Mutating a minibinder against RecX

The target was the regulatory protein RecX from Alkalimarinus, possibly a single domain of it.

Target sequence: MNSSESGQERQEAPENEVLTDIRGRIIRALARREHSRYELKVKMTLKSFDSGLIDRVLDQLEFESLVSDERFAEAYCYHRKARGFGPVKIATELRERQVDNSLVDRYVDPTMADWFESASYQREKKFGASKIKDFADKAKQMRFLYQKGFTQDQISSAIGEVS

Starting binder sequence: RTPEEYRAASEEYLAGIERGLRELARRFGPRAERGIERVRVLLAHAENLSSRSSSLAVLEDVAALYQRARQEVAFYREKLAGEE

The predicted pose of the binder on its target:
């Protein structure tokens, strides 16, 4: 009867204290920045809390609007874009954090004009306003913008013609 | 940090947050409503926590929520200004 007795003691004695502990830790994480639900689930799992108890706390916090994947996506995109990253990289990073595709598409829409402006700004900031002199220079600048996570259309728009 | 120091910091944070909310409303009007409501949710949770306990741990959590609310005010100020 060891498993039954152990399961009952673990479930009975500490549950309210465990839920309070999980909640406090999540609130303190949210005090530093927005988090996706998935990020918070991973953080609490790494601290060895029970998955079911983590989910119960996260469900409560979502109902209370303290946790929101939508606000996380908005804030994450804003801050990453300000650091010069493009929509392909940001969308990938949001999906890695389990943000729903509909939210990613809403907040990281690569067809919006401001991404094209961002690509142009990042090119000028890195390489200056001079026209591109040759194909080697063009390839170097394209590689930089690609590594920043801009789309082909955005890169082409930012770089223009060699000739 | 003492309980009194946490309470004093939280009062100062709250005053600054309330001033920031009025500025967002005045400057951006309806465009700030979502951000203002978000900040109000954080404040409501901080008030709920502080009304239930005055332990040092709760005072720390309340201060953390107010610090988060300050960051949210700054975020919406920057974001909305950049959309002009």
């Amino acid at each position: 009867m060891n498993s039954s007795e152990s399961g009952q003691e673990r479930q009975e004695a500490p549950e309210n204290e465990v839920l309070t502990d999980i909640r406090g830790r999540i609130i303190r994480a949210l005090a530093r920045r927005e988090h996706s639900r998935y990020e918070l689930k991973v953080k609490m799992t790494l601290k060895s809390f029970d998955s079911g108890l983590i989910d119960r706390v996260l469900d409560q916090l979502e109902f209370e609007s303290l946790v929101s994947d939508e606000r996380f996506a908005e804030a994450y995109c804003y801050h990453r874009k300000a650091r010069g990253f493009g929509p392909v990289k940001i969308a990938t990073e949001l999906r890695e954090r389990q943000v729903d595709n509909s939210l990613v598409d809403r907040y990281v829409d690569p067809t919006m004009a401001d991404w094209f402006e961002s690509a142009s700004y990042q090119r000028e900031k890195k390489f200056g306003a001079s026209k591109i002199k040759d194909f080697a220079d063009k390839a170097k600048q394209m590689r930089f913008l690609y590594q920043k996570g801009f789309t082909q259309d955005q890169i082409s728009s930012a770089i223009g013609e060699v000739s | 940090r003492t309980p009194e120091e946490y309470r004093a910091a939280s009062e100062e944070y709250l005053a600054g947050i309330e001033r920031g909310l009025r500025e967002l409303a005045r400057r951006f009007g309806p465009r700030a409503e979502r951000g203002i409501e978000r900040v109000r949710v954080l404040l409501a949770h901080a008030e709920n926590l502080s009304s239930r306990s005055s332990s040092l741990a709760v005072l720390e959590d309340v201060a953390a929520l107010y610090q988060r609310a300050r960051q949210e005010v700054a975020f919406y100020r920057e974001k909305l200004a950049g959309e002009e």

All structures and binding outcomes here came from prediction, and none was measured.

Step 1 was F75->M, in helix 3 of the binder, where the phenylalanine ring packed against the target's E74, A75 and Y78. Computed binding went down relative to the starting design. The variant had no reliable pose, so its contacts could not be read. A flexible methionine probably covered this patch less well than a flat, rigid ring.

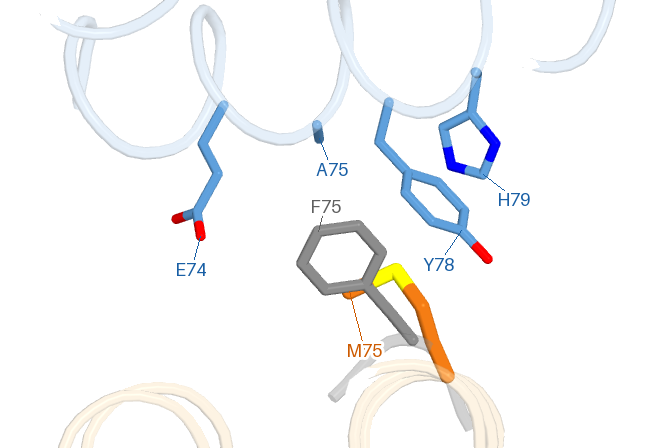
The binder's F75->M beside target E74, A75, Y78 and H79, with the old side chain gray, the new one orange and target residues blue. Each close-up shows one of several predicted models, with close polar atoms joined by dashes; the description keeps to bonds found in a majority of the models.

Step 2 tried F75->V, replacing the same ring over target E74, A75 and Y78. The calculation disfavored it, and again the binder could not be placed with confidence. Valine is hydrophobic but short and poorly suited to helices, so it may have lost both reach and local stability.

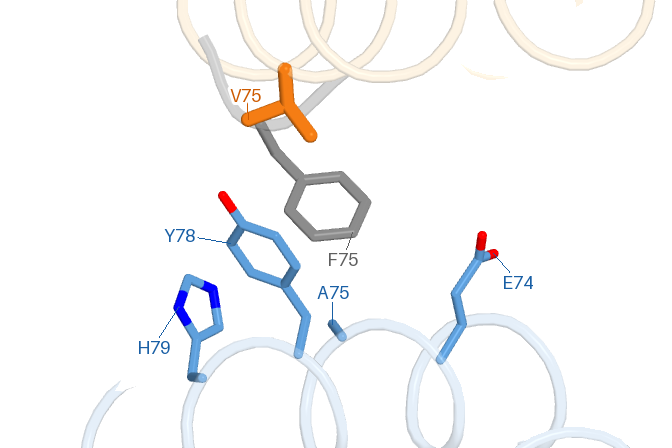
F75->V with target E74, A75, Y78 and H79.

Step 3 made R34->Y in binder helix 2, where the arginine formed a salt bridge with target E74. Predicted affinity fell, and no dependable pose emerged. Tyrosine can donate a hydrogen bond but has no positive charge, which suggested that the charge pairing mattered.

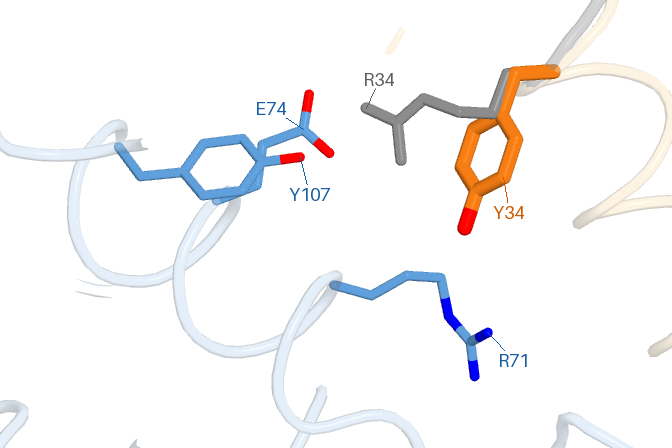
R34->Y laid onto the earlier design's pose, with target R71, E74 and Y107.

Step 4 was K79->E. This lysine in binder helix 3 lay against target E74 and Y78 and made a second salt bridge to E74. Predicted affinity decreased. The pose was uncertain, but the mutation would have replaced an attraction with two neighboring negative charges, a plausible cause.

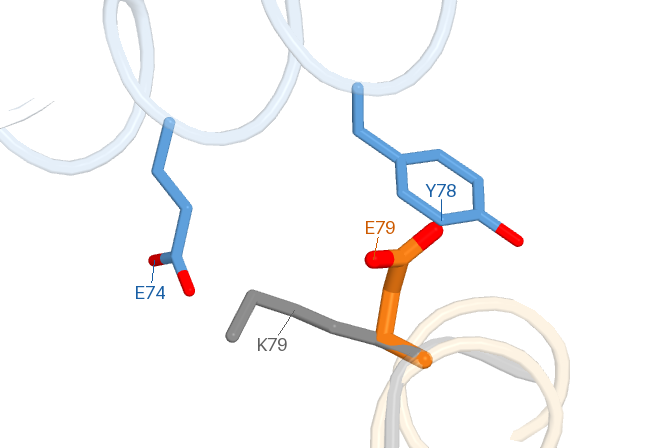
K79->E laid onto the earlier design's pose, with target E74 and Y78.

Step 5, K79->F, put an aromatic ring in place of that lysine and its contacts with target E74 and Y78. Computed binding went down, with no trustworthy pose. Since a neutral residue also did worse, repulsion was unlikely to be the whole explanation at this position, and the salt bridge itself appeared valuable.

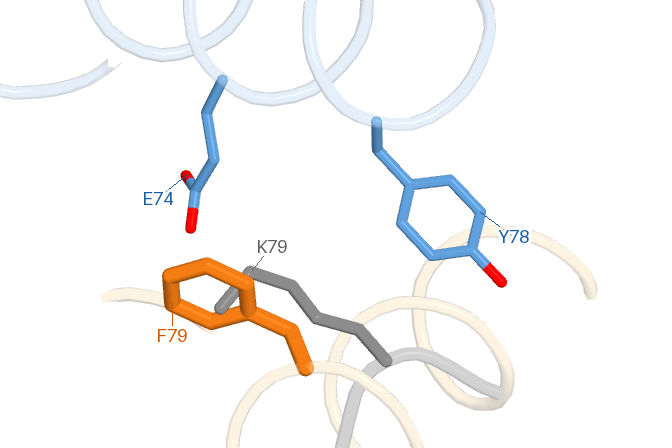
F in place of binder K79, with target E74 and Y78.

Step 6 shortened an acidic side chain in binder helix 3 with E78->D. The glutamate packed against target Y78 and hydrogen bonded to it. Predicted affinity stayed about the same. The aspartate only grazed Y78, so the longer side chain's contact seemed to contribute little. The starting design remained the current lead.

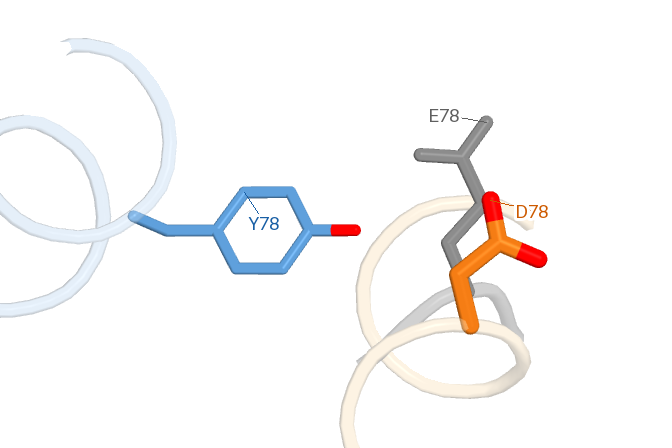
E78->D with target Y78.

Step 7 was R38->P in binder helix 2. The arginine hydrogen bonded to the backbone of target S65 and rested against target R71, bringing two positive charges close together. Computed binding was essentially unchanged. Proline kept the packing on R71 without the hydrogen bond or the repulsion, while binder Y76 gained packing and a hydrogen bond with target E74. These gains and losses may have canceled, and the mutation was not kept.

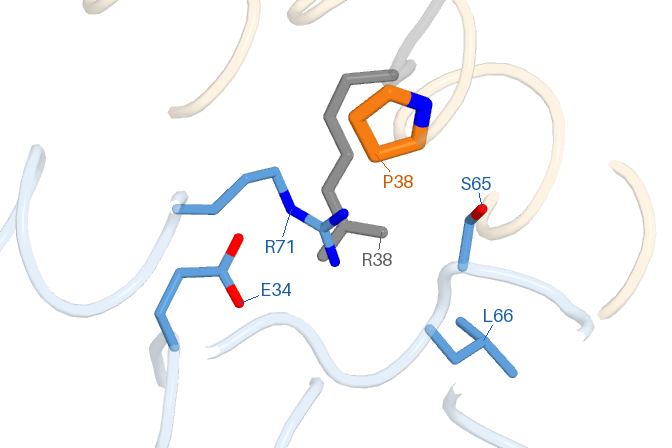
R38->P with target E34, S65, L66 and R71.

Step 8 made D61->N in binder helix 3, where the aspartate had a salt bridge with target R28. Predicted affinity rose, and this variant became the current lead. The asparagine hydrogen bonded to R28, binder E60 took over the salt bridge and packed against that arginine, and binder A64 also settled against it. Elsewhere, binder R68 lost its packing and salt bridge with target E34. The benefit probably came from R28 being held by several residues while still having a charged partner.

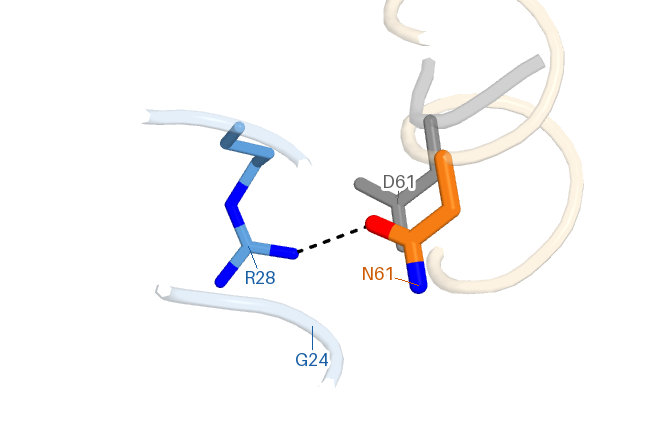
D61->N with target G24 and R28.

Step 9 introduced Q67->E into the current lead, at a helix 3 glutamine that packed on target A31. The mutation was disfavored by the calculation. Glutamate still touched A31, but binder E60 lost both its packing and its salt bridge with target R28. The added charge may have shifted how this stretch of helix sat on the target, although the contacts did not show how.

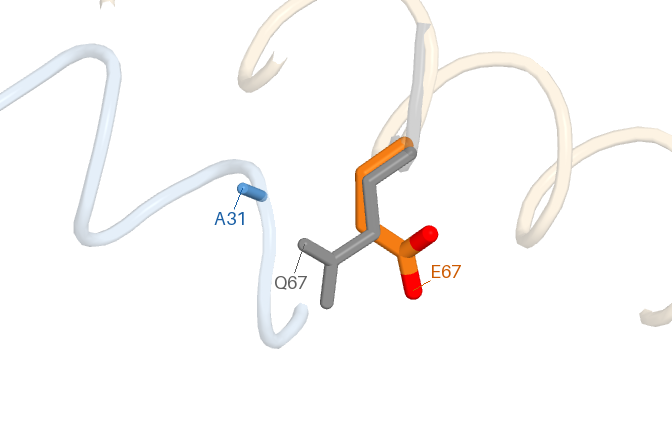
Q67->E with target A31.

Step 10 returned to E78->D, now alongside N61. In this background the binder's glutamate made only marginal contact with target Y78. Predicted affinity increased, and the design with D61->N + E78->D became the current lead. The aspartate's contact with Y78 was just as faint, so the contacts did not explain the gain. The same mutation had made no difference in step 6, a reason to retest neutral mutations when the background changes.

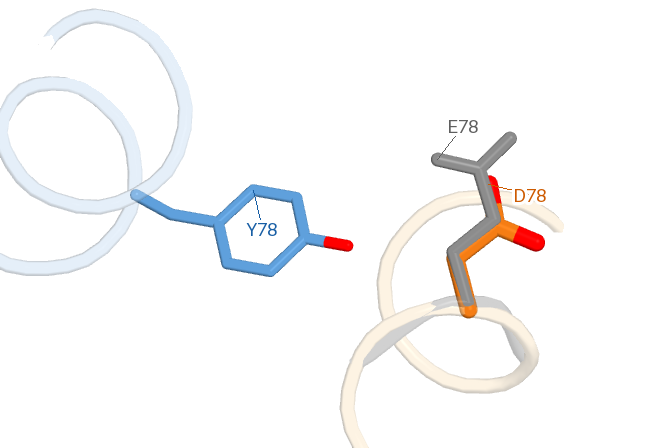
E78->D in the N61 background, with target Y78.

Step 11 was K79->L, at the binder lysine that packed on target E74 and Y78 and paired with the charge of E74. Predicted affinity fell sharply, and the complex had no convincing pose. Leucine suits a helix and offers nonpolar surface, but it cannot make a salt bridge. Like glutamate and phenylalanine before it, it lacked the positive charge that this position appeared to need.

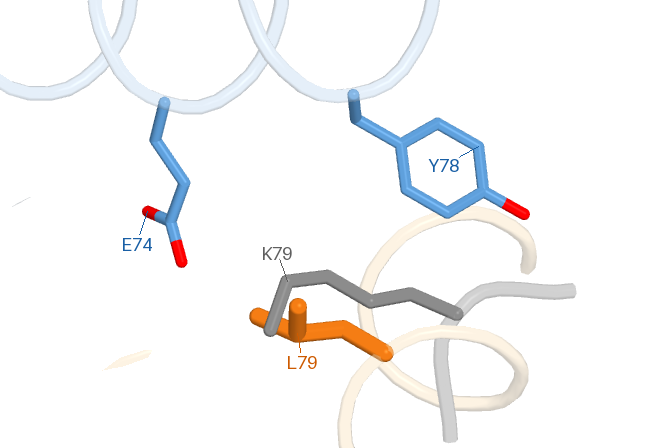
K79->L with target E74 and Y78.

Step 12 tried Q67->V at the binder glutamine lying against target A31. Computed binding went down. Valine made no lasting contact with the target, binder H45 lost its hydrogen bond to the backbone of target E64, and binder E60 again let go of target R28. Both replacements at position 67 cost the E60 contacts, so a long, neutral, polar side chain here may have helped keep the helix seated.

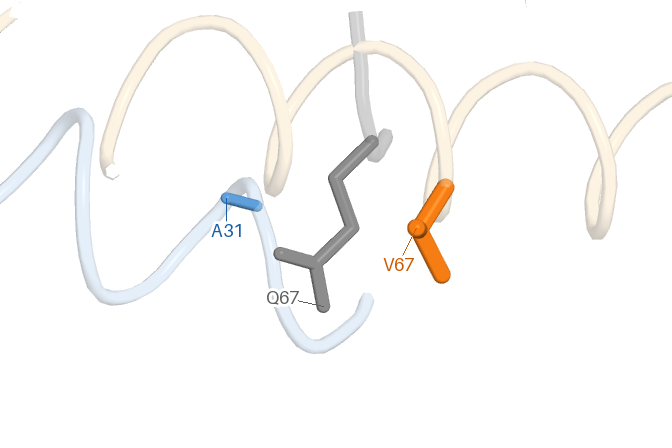
Q67->V with target A31.

Step 13, A64->G, removed the methyl group that binder helix 3 packed against target I27 and R28. The calculation strongly disfavored it. Glycine only brushed target A31, and the interface rearranged. Binder E60 stopped packing on R28, while binder R38 traded its salt bridge with target E34 and its hydrogen bond to the target S65 backbone for a salt bridge with target E74. Binder N61 gained packing on I27, and binder R34 a hydrogen bond to target Y107. These new contacts evidently did not compensate, perhaps because glycine both left a gap and loosened the helix.

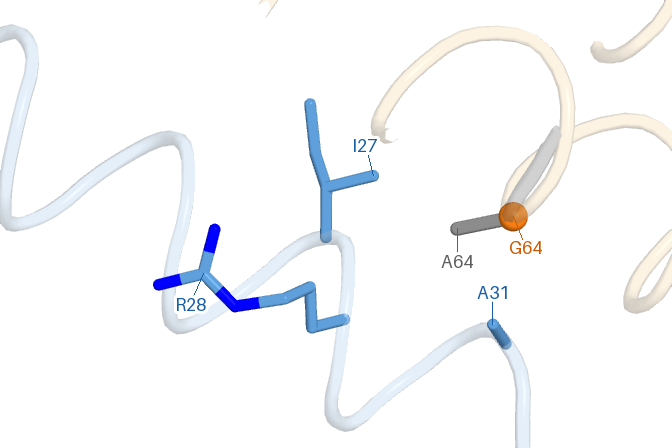
A64->G with target I27, R28 and A31.

Step 14 enlarged the binder's ring over target E74, A75 and Y78 with F75->W. Predicted affinity decreased by a large margin. Tryptophan kept all three contacts and reached target H79 as well, but binder A64 lost its packing on target I27. The bulkier ring may have pushed the helix out of position farther along, so touching more residues locally did not mean a better fit.

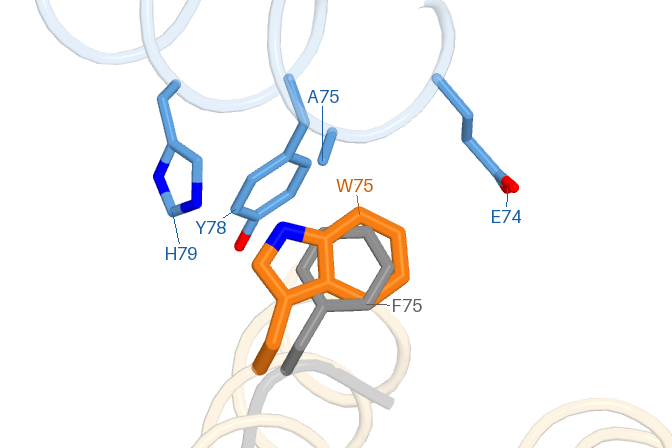
F75->W with target E74, A75, Y78 and H79.

Step 15 made F75->L at the same phenylalanine, still packed on target E74, A75 and Y78 in the current lead. Computed binding went down steeply, and no pose could be assigned with confidence. With methionine, valine, tryptophan and leucine all doing worse, the site seemed to select for the size and flat shape of phenylalanine rather than for hydrophobicity alone.

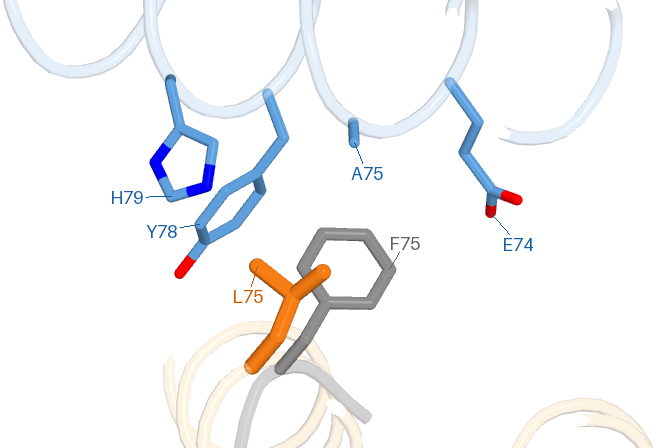
F75->L with target E74, A75, Y78 and H79.

Step 16 was G82->D, near the end of binder helix 3, where the glycine had no stable contact with the target. Predicted affinity rose substantially, and the variant became the current lead. The aspartate packed against target Y78 and hydrogen bonded to it. A carboxylate is a good acceptor for a tyrosine hydroxyl, and the gain probably came from adding a partner for Y78 at a previously unused position. Replacing glycine may also have steadied the end of the helix.

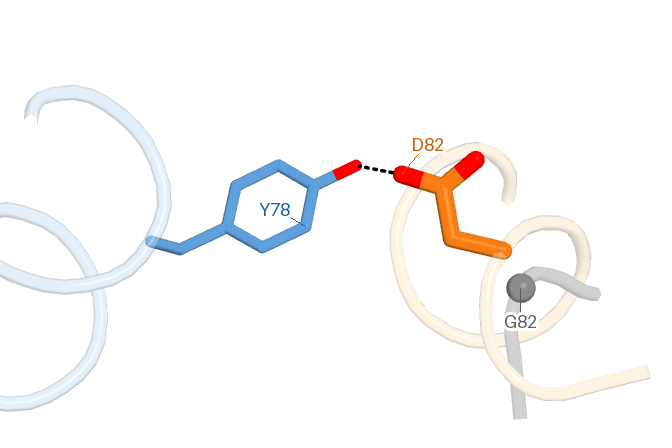
G82->D with target Y78.

The best design overall carried D61->N + E78->D + G82->D. It had a confidently modelled interface, and its predicted affinity was far above that of the start.

Final binder sequence: RTPEEYRAASEEYLAGIERGLRELARRFGPRAERGIERVRVLLAHAENLSSRSSSLAVLENVAALYQRARQEVAFYRDKLADEE

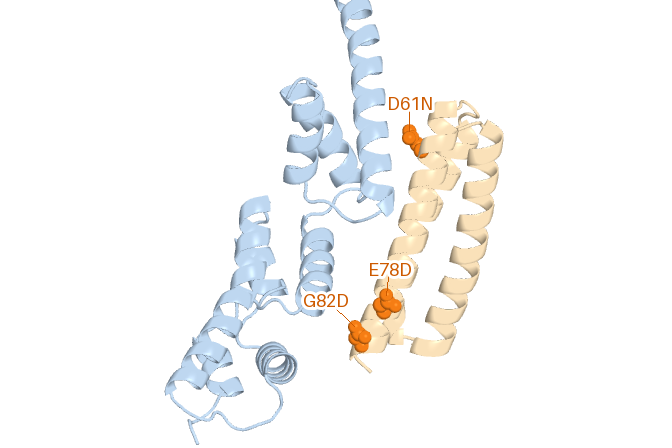
The final complex, with the target pale blue, the binder pale orange and the side chains that differ from the start as orange spheres.

Taken together, the predictions favored a binder whose helix 3 gripped two parts of RecX. At the patch formed by target E74, A75 and Y78, they favored phenylalanine at binder position 75 and positive side chains, R34 and K79, to pair with E74. Target Y78 was best served by a hydrogen bond acceptor at binder position 82, with a short aspartate at 78 preferred once N61 was present. Around target I27, R28 and A31, the favored arrangement was an acidic E60 and a neutral N61 sharing R28, a small A64 for close packing, and glutamine at 67.

Binder L65 on target I27, R68 along target L30 to R33, Q71 on target R32, and H45 on target E64 and L66 also supported the final model, but were never mutated. Binder R38 tolerated proline in the starting design. The calculation argued against removing either positive partner of target E74, putting a larger ring or an aliphatic side chain at binder position 75, placing glycine at 64, or using glutamate or valine at 67.